Editing a nanobody against a Novosphingobium HPt domain-containing protein

A lone tryptophan sits on a helix of the target, an HPt domain-containing protein from Novosphingobium, and marks the site where a nanobody is modelled to bind. Every structure here is computed, and every effect on binding is a prediction drawn from the modelled interface, with nothing measured.

The target sequence is: MDLIDRELTLSQFEALPPEVVAPLCEATASDLREWSLRLLEAVVAEDPEAVRRARHSLKGLCANFGADSVMQHAGGDLRPPEARARFQDCIEATITAVLAIAAPLIPQ

The starting nanobody is: QLQLVESGGGLVQAGGSMRLSCAASGSILFKIMGWHRQAPGKQRELVAAIMQRVPLYDDSVKGRFTISRDNTKNTVYLQMNSLKVEDTAVYYCARARSFGGEPDYWGQGTQVTVSS

Structure prediction before any mutation:
Amino acid sequence: MDLIDRELTLSQFEALPPEVVAPLCEATASDLREWSLRLLEAVVAEDPEAVRRARHSLKGLCANFGADSVMQHAGGDLRPPEARARFQDCIEATITAVLAIAAPLIPQ
Amino acid sequence: QLQLVESGGGLVQAGGSMRLSCAASGSILFKIMGWHRQAPGKQRELVAAIMQRVPLYDDSVKGRFTISRDNTKNTVYLQMNSLKVEDTAVYYCARARSFGGEPDYWGQGTQVTVSS
Repeated sequence: MDLIDRELTLSQFEALPPEVVAPLCEATASDLREWSLRLLEAVVAEDPEAVRRARHSLKGLCANFGADSVMQHAGGDLRPPEARARFQDCIEATITAVLAIAAPLIPQ
Repeated sequence: QLQLVESGGGLVQAGGSMRLSCAASGSILFKIMGWHRQAPGKQRELVAAIMQRVPLYDDSVKGRFTISRDNTKNTVYLQMNSLKVEDTAVYYCARARSFGGEPDYWGQGTQVTVSS
């Protein structure tokens, strides 16, 4: 299971004016972190409607990059603390992968 | 199936302002949303797009038009200021897979006519 679809991700950033690439990366990282935390909070709170909303939001965001590994973890059983830790690690690795694709396209 | 419905078009004098709305039948959170326009005898062209909170504008409208979204109302807006006769077109709301790619959902369009 790949962290991201590299070809899709590159095509998203190459279609953009260079000046918007860095702000989009910042927005992506911020939103992935925010909604991952909302999902984990909903799991701990045993709030299934909040879980569903957070999964739906993550699915929408991840579709832009083909982030299948995030969605596999997000859809799994996140009640065990070690599963939540693996999910958080996957989120950070995904952010790193997106930024690595975008970095050559950001003006100095 | 996502449905997009535009509203707010009409007749306006050059130099005036107009706000278009696009109501979506489903969630637009983290969708790539955009406005396109088609003038008579011309091809449809991208006017503005928004990915998350980051907007992108065609050079011909930069500084005059503002795209925005309200994710709680599943609505995308296009605020058009300092309108020119050459802005006359049918304006379409669309969802795109990429900022430069072909949209996979289109609204029906709303006419904007700018008179001198």

Residues are numbered sequentially along each chain, with no antibody numbering scheme. At the start, the binder's F30 in CDR1 lies against that tryptophan, W35. CDR2 reaches the target helix bearing L24, A27 and D31, while CDR3 rests on target L16 and L24. Each design edits the best binder so far, called the incumbent, and is compared with it.

The first design is F30R/S98L/F99L. Binder F30 lies among target D31, W35, S57, G60 and L61. In CDR3, S98 grazes target Q12, and F99 covers target L16 and L24. The complex bearing these edits is predicted to be far looser than with the incumbent, so the starting design stays. The variant cannot be placed reliably on the target. Removing two aromatic rings from largely nonpolar surfaces is a plausible cause, though no single edit can be blamed.

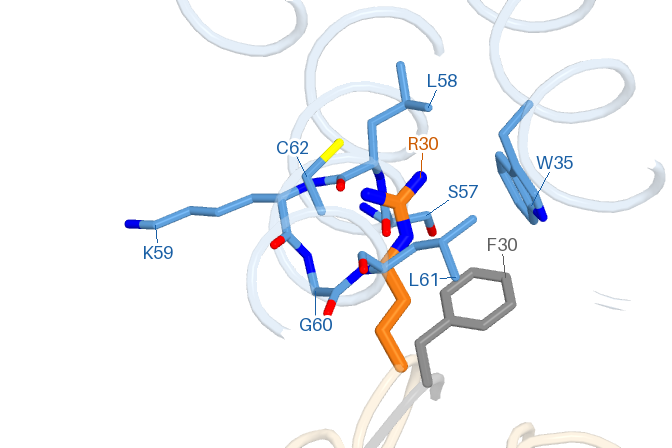
F30R is laid onto the earlier design's pose near target W35, S57, G60 and L61, with the old side chain gray, the new one orange and target residues blue. These views use one predicted model apiece and draw its polar contacts as dashes; the text follows the consensus of the predictions, so the two can differ.

Next comes S27G/P55M. S27 in CDR1 only brushes target H56, as P55 in CDR2 does target V20. Binding of this variant is computed to be on par with that of the incumbent, which is kept. G27 makes no lasting contact, and M55 remains at the fringe of V20. Both positions seem too peripheral for these changes to matter.

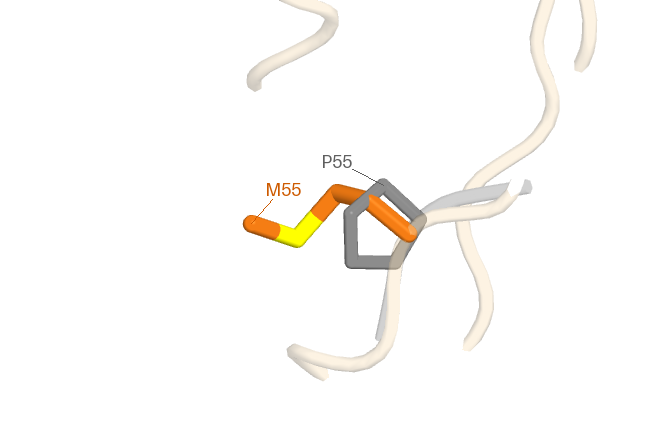
P55M is shown with no target residue close enough to be drawn.

L29R/M51F/Q52L alters CDR1 and CDR2. Binder L29 rests on target S57, M51 just reaches target L24, and Q52 hydrogen-bonds to target T28, D31 and the backbone of A27. These edits push predicted binding sharply upward, and all three pass into the new incumbent. F51 now presses against target L24 and N64, and L52 against target A27, T28 and L61, while R29 only skims target W35. Binder F30 loses its contact with target D31, and binder L56 its contact with target P17. The likely lesson is that burying nonpolar surface can outweigh hydrogen bonds, whose partners must first shed water. The contacts point to the CDR2 pair, but the edits are not tested separately.

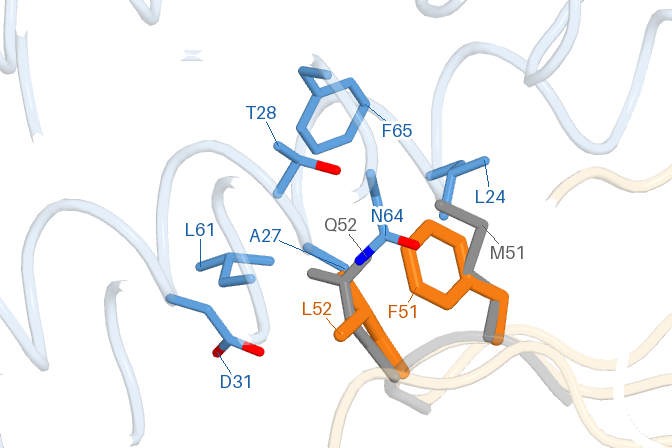
Q52L and M51F are shown with target L24, A27, T28, D31, L61, N64 and F65.

In I32M/G100Q, both old residues make only glancing contact, I32 of CDR1 with target Q12 and G100 of CDR3 with target S11 and A15. Set against the incumbent, the variant is predicted to be an equivalent binder, and it is not adopted. M32 has no consistent partner, Q100 leans on target S11, and binder L52 picks up target L24. Added contact evidently need not bring a net gain.

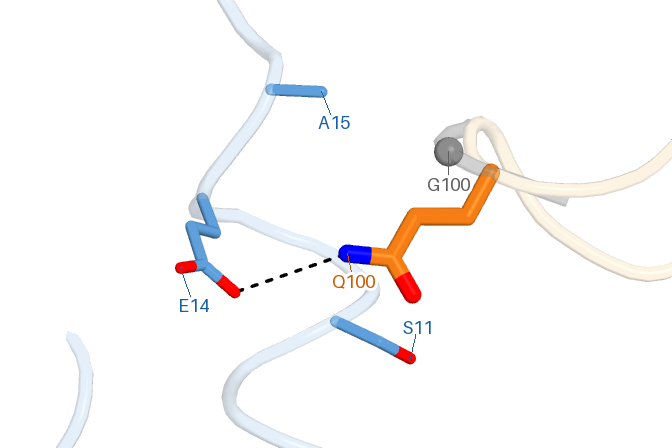
G100Q is shown beside target S11, E14 and A15.

R53F/R97H replaces two binder arginines. R53 in CDR2 forms a salt bridge with target D31 and lies along target A27, hydrogen-bonding to its backbone. R97 in CDR3 makes a backbone hydrogen bond to target Q12. In the prediction, the pair appears to impair binding severely, and the incumbent stands. No dependable arrangement of the complex emerges. Phenylalanine cannot offer D31 a countercharge, which may explain the loss, although R97H could contribute.

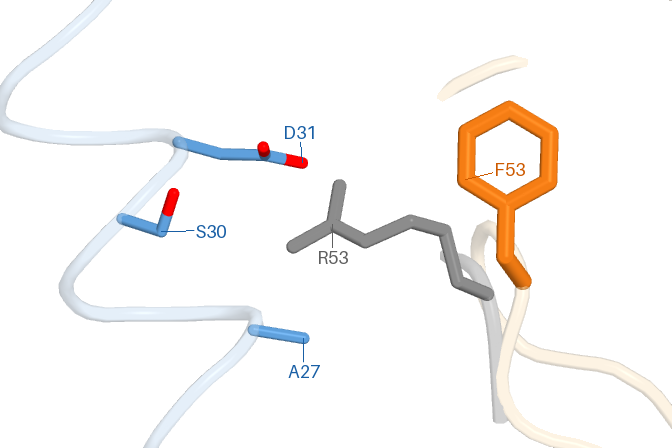
R53F is laid onto the earlier design's pose beside target A27, S30 and D31.

F51Y adds a hydroxyl to the CDR2 ring that sits against target L24 and N64. The resulting complex is expected to be much looser than with the incumbent, so F51 stays. Y51 keeps both neighbours and even hydrogen-bonds to N64, but in CDR3, R97 loses its bond to target Q12 and S98 comes away from target S11. Because this edit stands alone, the cost traces to the hydroxyl. Perhaps accommodating it shifts the binder enough to disturb the adjacent loop.

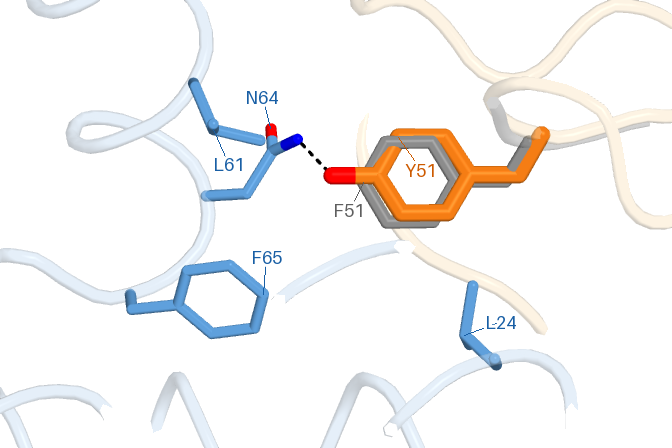
F51Y is shown among target L24, L61, N64 and F65.

The next design is R29P/F30N/R97E. Binder R29 skims target W35, and R97 has its backbone bond to target Q12. F30 nestles against target W35, S57, G60 and L61, with a backbone hydrogen bond to N64. Predicted binding for this variant is far weaker than that of the incumbent, and the edits are dropped. N30 stays against S57, G60 and L61 and bonds to the S57 backbone, but loses W35 and the bond to N64. P29 has no stable contact, and E97 no longer bonds to Q12. Losing the ring beside the tryptophan probably hurts, though the proline and the charge reversal may too.

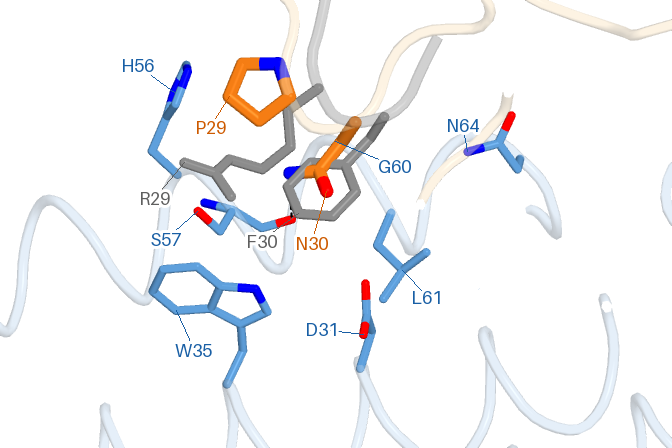
F30N and R29P are shown near target W35, H56, S57, G60, L61 and N64.

F30D/R97N again replaces the binder ring beside target W35 and the arginine bonded to target Q12. The pair drives computed binding steeply downward, leaving the incumbent in place. D30 retains only target G60 as a close partner and sits near the negative charge of target D31. N97 merely grazes target Q12 and N64, and binder R53 loses its bond to the backbone of target A27. Charge repulsion plausibly compounds the lost nonpolar contact, with the share of R97N unknown.

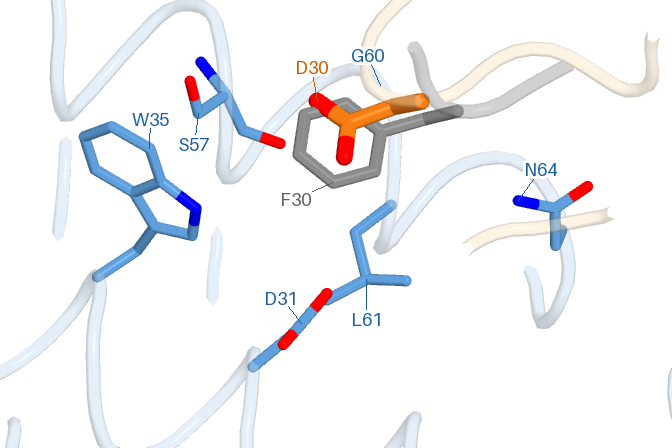
F30D is shown with target D31, W35, S57, G60, L61 and N64.

G100L gives a side chain to the CDR3 glycine that hovers by target S11 and A15. Compared with the incumbent, this variant is modelled as a stronger binder, and it takes over. L100 settles on target A15 and L16. Binder L56 and F99 regain target P17 and L24 respectively, while S98 eases off target S11. Leucine seems to suit this nonpolar target loop, whereas the glutamine tried earlier met S11 instead and brought no predicted gain in its design.

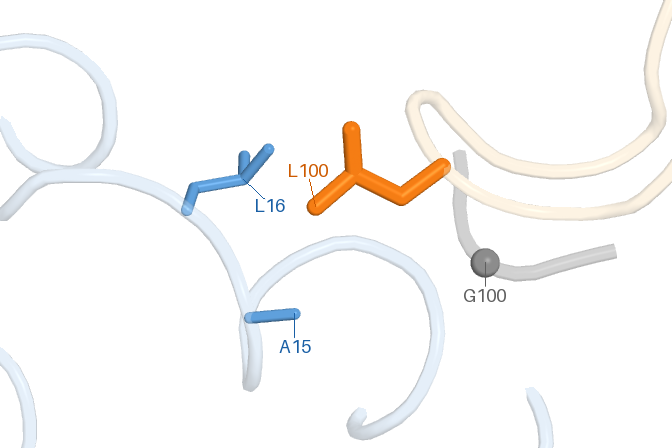
G100L is shown beside target A15 and L16.

F30M/V54F/S98N spans all three binder loops. F30 occupies the patch by target W35, V54 lies on target P23 and L24, and S98 lightly meets target S11 and Q12. The edits appear to weaken predicted binding greatly and are discarded. The variant has no trustworthy placement, so contacts cannot explain the result. Flexible methionine may be a poor substitute for a flat ring, or F54 may crowd the target helix.

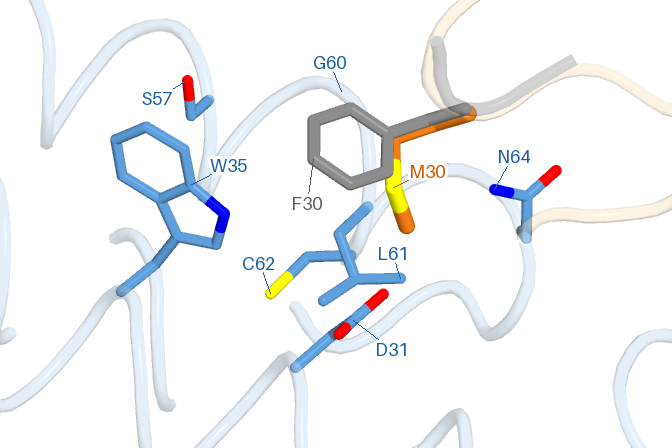
F30M is laid onto the earlier design's pose near target D31, W35, S57, G60, L61 and N64.

With R29L/F51T/F99R, binder position 29, at the edge of target W35, returns to leucine. F51 currently contacts target L24, N64 and F65, and F99 covers target L16 and L24. The complex bearing these edits is predicted to be far looser than with the incumbent, which remains. Its geometry is too uncertain to read. Both rings border target L24, so a small polar residue and a charged one probably leave that greasy surface poorly covered.

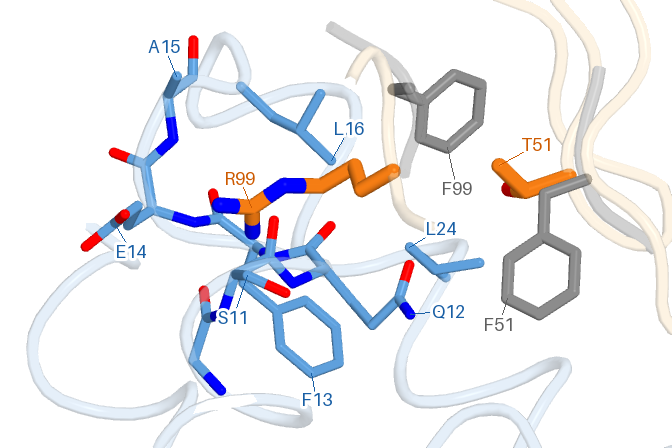
F51T and F99R are laid onto the earlier design's pose near target S11, Q12, A15, L16 and L24.

L52K/L100N exchanges two binder leucines, L52 on target A27 and T28, and L100 on target A15 and L16. Binding is computed to be much weaker than that of the incumbent, and both leucines are retained. No reliable new contacts can be assigned. Burying a lysine's charge is costly, and asparagine is a poor match for a nonpolar loop, so either edit could be responsible.

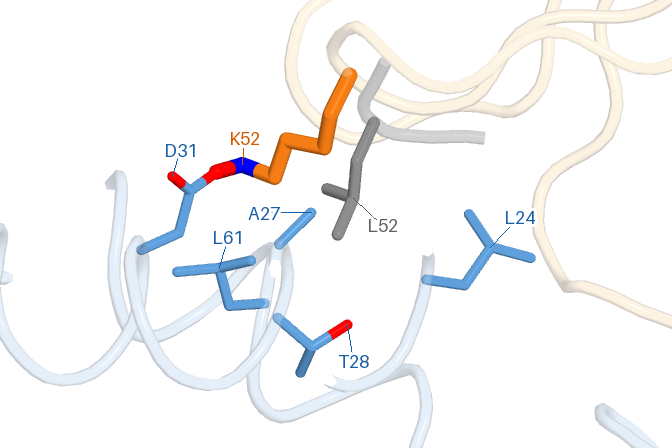
L52K is shown with target L24, A27, T28, D31 and L61.

F30K changes only the CDR1 ring that lies against target W35, S57, G60 and L61 and bonds through its backbone to N64. The edit sends predicted binding far downward and is not kept. K30 forms a salt bridge with target D31 and still touches W35, G60 and L61, but S57 and the N64 bond are gone. Binder F51 also loses target F65, and L100 loses target L16. This design isolates position 30 and suggests that even a complementary charge cannot replace the fit of the ring.

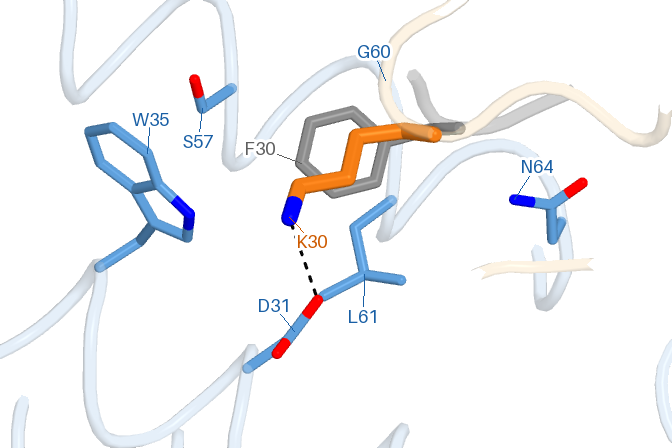
F30K is shown among target D31, W35, S57, G60, L61 and N64.

F30I/F99L/L100V swaps three nonpolar binder residues for smaller ones. F30 adjoins target W35, F99 spans target L16 and L24, and L100 covers target A15 and L16. Set against the incumbent, the variant is predicted to be a far weaker binder and is passed over. I30 holds only target G60 and L61, L99 sits on A15 and L16 without reaching L24, and V100 scarcely meets A15. Binder R53 gains a hydrogen bond to target S30, but R97 loses its bond to target Q12. Greasiness alone seems insufficient, and size and shape probably matter at one or more of these positions.

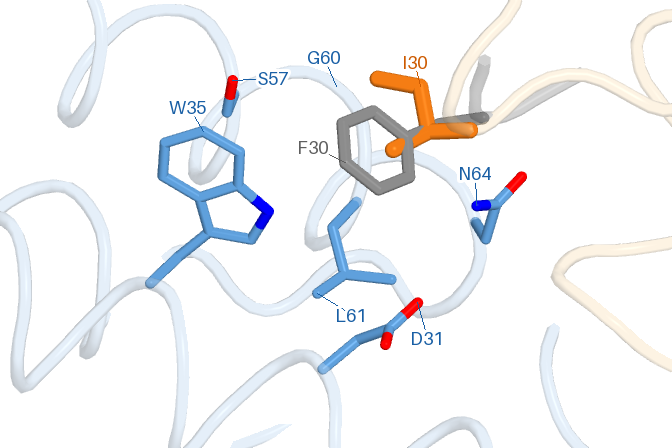
F30I is shown with target D31, W35, S57, G60, L61 and N64.

I32P/L56V edits a CDR1 residue that brushes target Q12 and N64 and a CDR2 residue resting on target P17. The pair appears to improve modelled binding, and this design becomes the incumbent. P32 remains marginal, while V56 touches target V20 as well as P17. Binder F51, L52 and R97 gain target Q12, L24 and L8 respectively. In exchange, F51 leaves target F65, R53 lifts off target A27, and framework K62 loses its salt bridge to target E19. Valine may fit more snugly, or proline may steady CDR1, but the two effects cannot be separated.

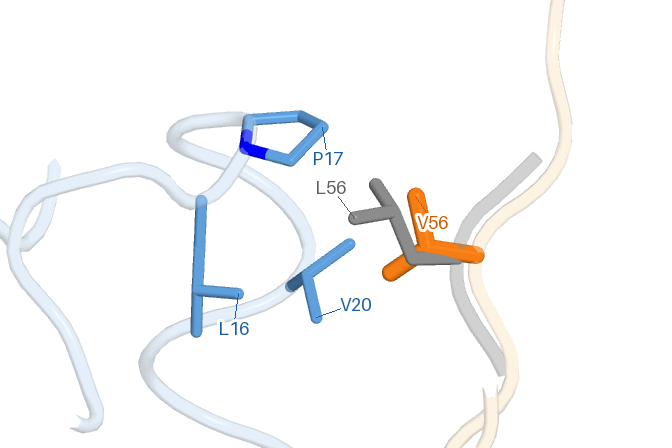
L56V is shown beside target L16, P17 and V20.

F99Y adds a hydroxyl to the CDR3 ring that covers target L16 and L24 and has a backbone hydrogen bond to target Q12. The complex is expected to be about as tight as with the incumbent, so F99 stays. Y99 keeps the bond and L16, and trades L24 for closer contact with Q12. This position seems to have room for a hydroxyl, unlike binder position 51.

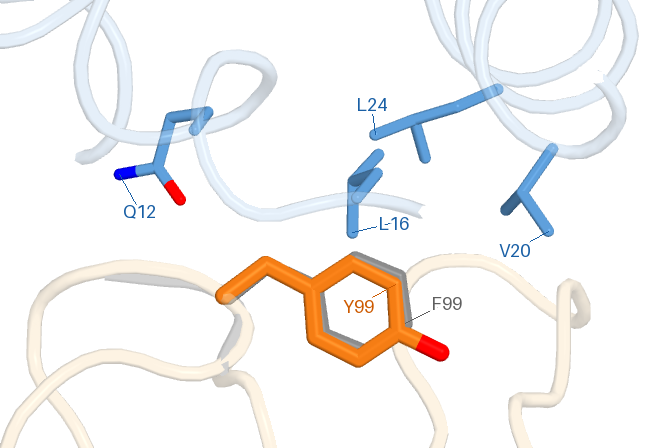
F99Y is shown with target Q12, L16, V20 and L24.

The best design overall carries L29R/I32P/M51F/Q52L/L56V/G100L and is predicted to bind far more strongly than the start, with a confidently modelled interface.

Its sequence is: QLQLVESGGGLVQAGGSMRLSCAASGSIRFKPMGWHRQAPGKQRELVAAIFLRVPVYDDSVKGRFTISRDNTKNTVYLQMNSLKVEDTAVYYCARARSFLGEPDYWGQGTQVTVSS

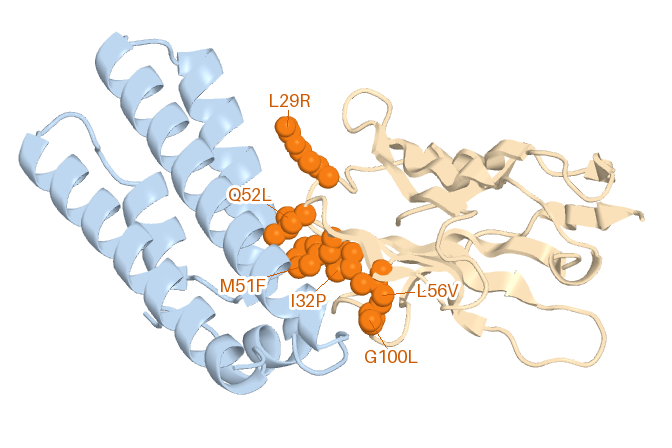
The whole final complex is shown with the target pale blue, the binder pale orange and the side chains that differ from the start as orange spheres.

For this target, the predictions favor a broad, closely fitted nonpolar surface. They prefer phenylalanine at binder position 30, against target W35, S57, G60 and L61, and at position 51, against target L24 and N64. Leucine at 100 covers the target loop at A15 and L16, and either phenylalanine or tyrosine serves at 99. With less certainty, because the evidence comes from combined edits, they favor leucine at 52, compact valines at 54 and 56, and proline at 32. The same caution applies to keeping binder R53 paired with target D31 and binder R97 bonded through its backbone to target Q12.

The clearest things to avoid are lysine at binder position 30 and tyrosine at 51, each of which gains a polar interaction yet loses much predicted binding. The combined edits also warn against other replacements for F30, especially an acid near target D31, and against shrinking the side chains at 51, 52, 99 and 100 or making them strongly polar.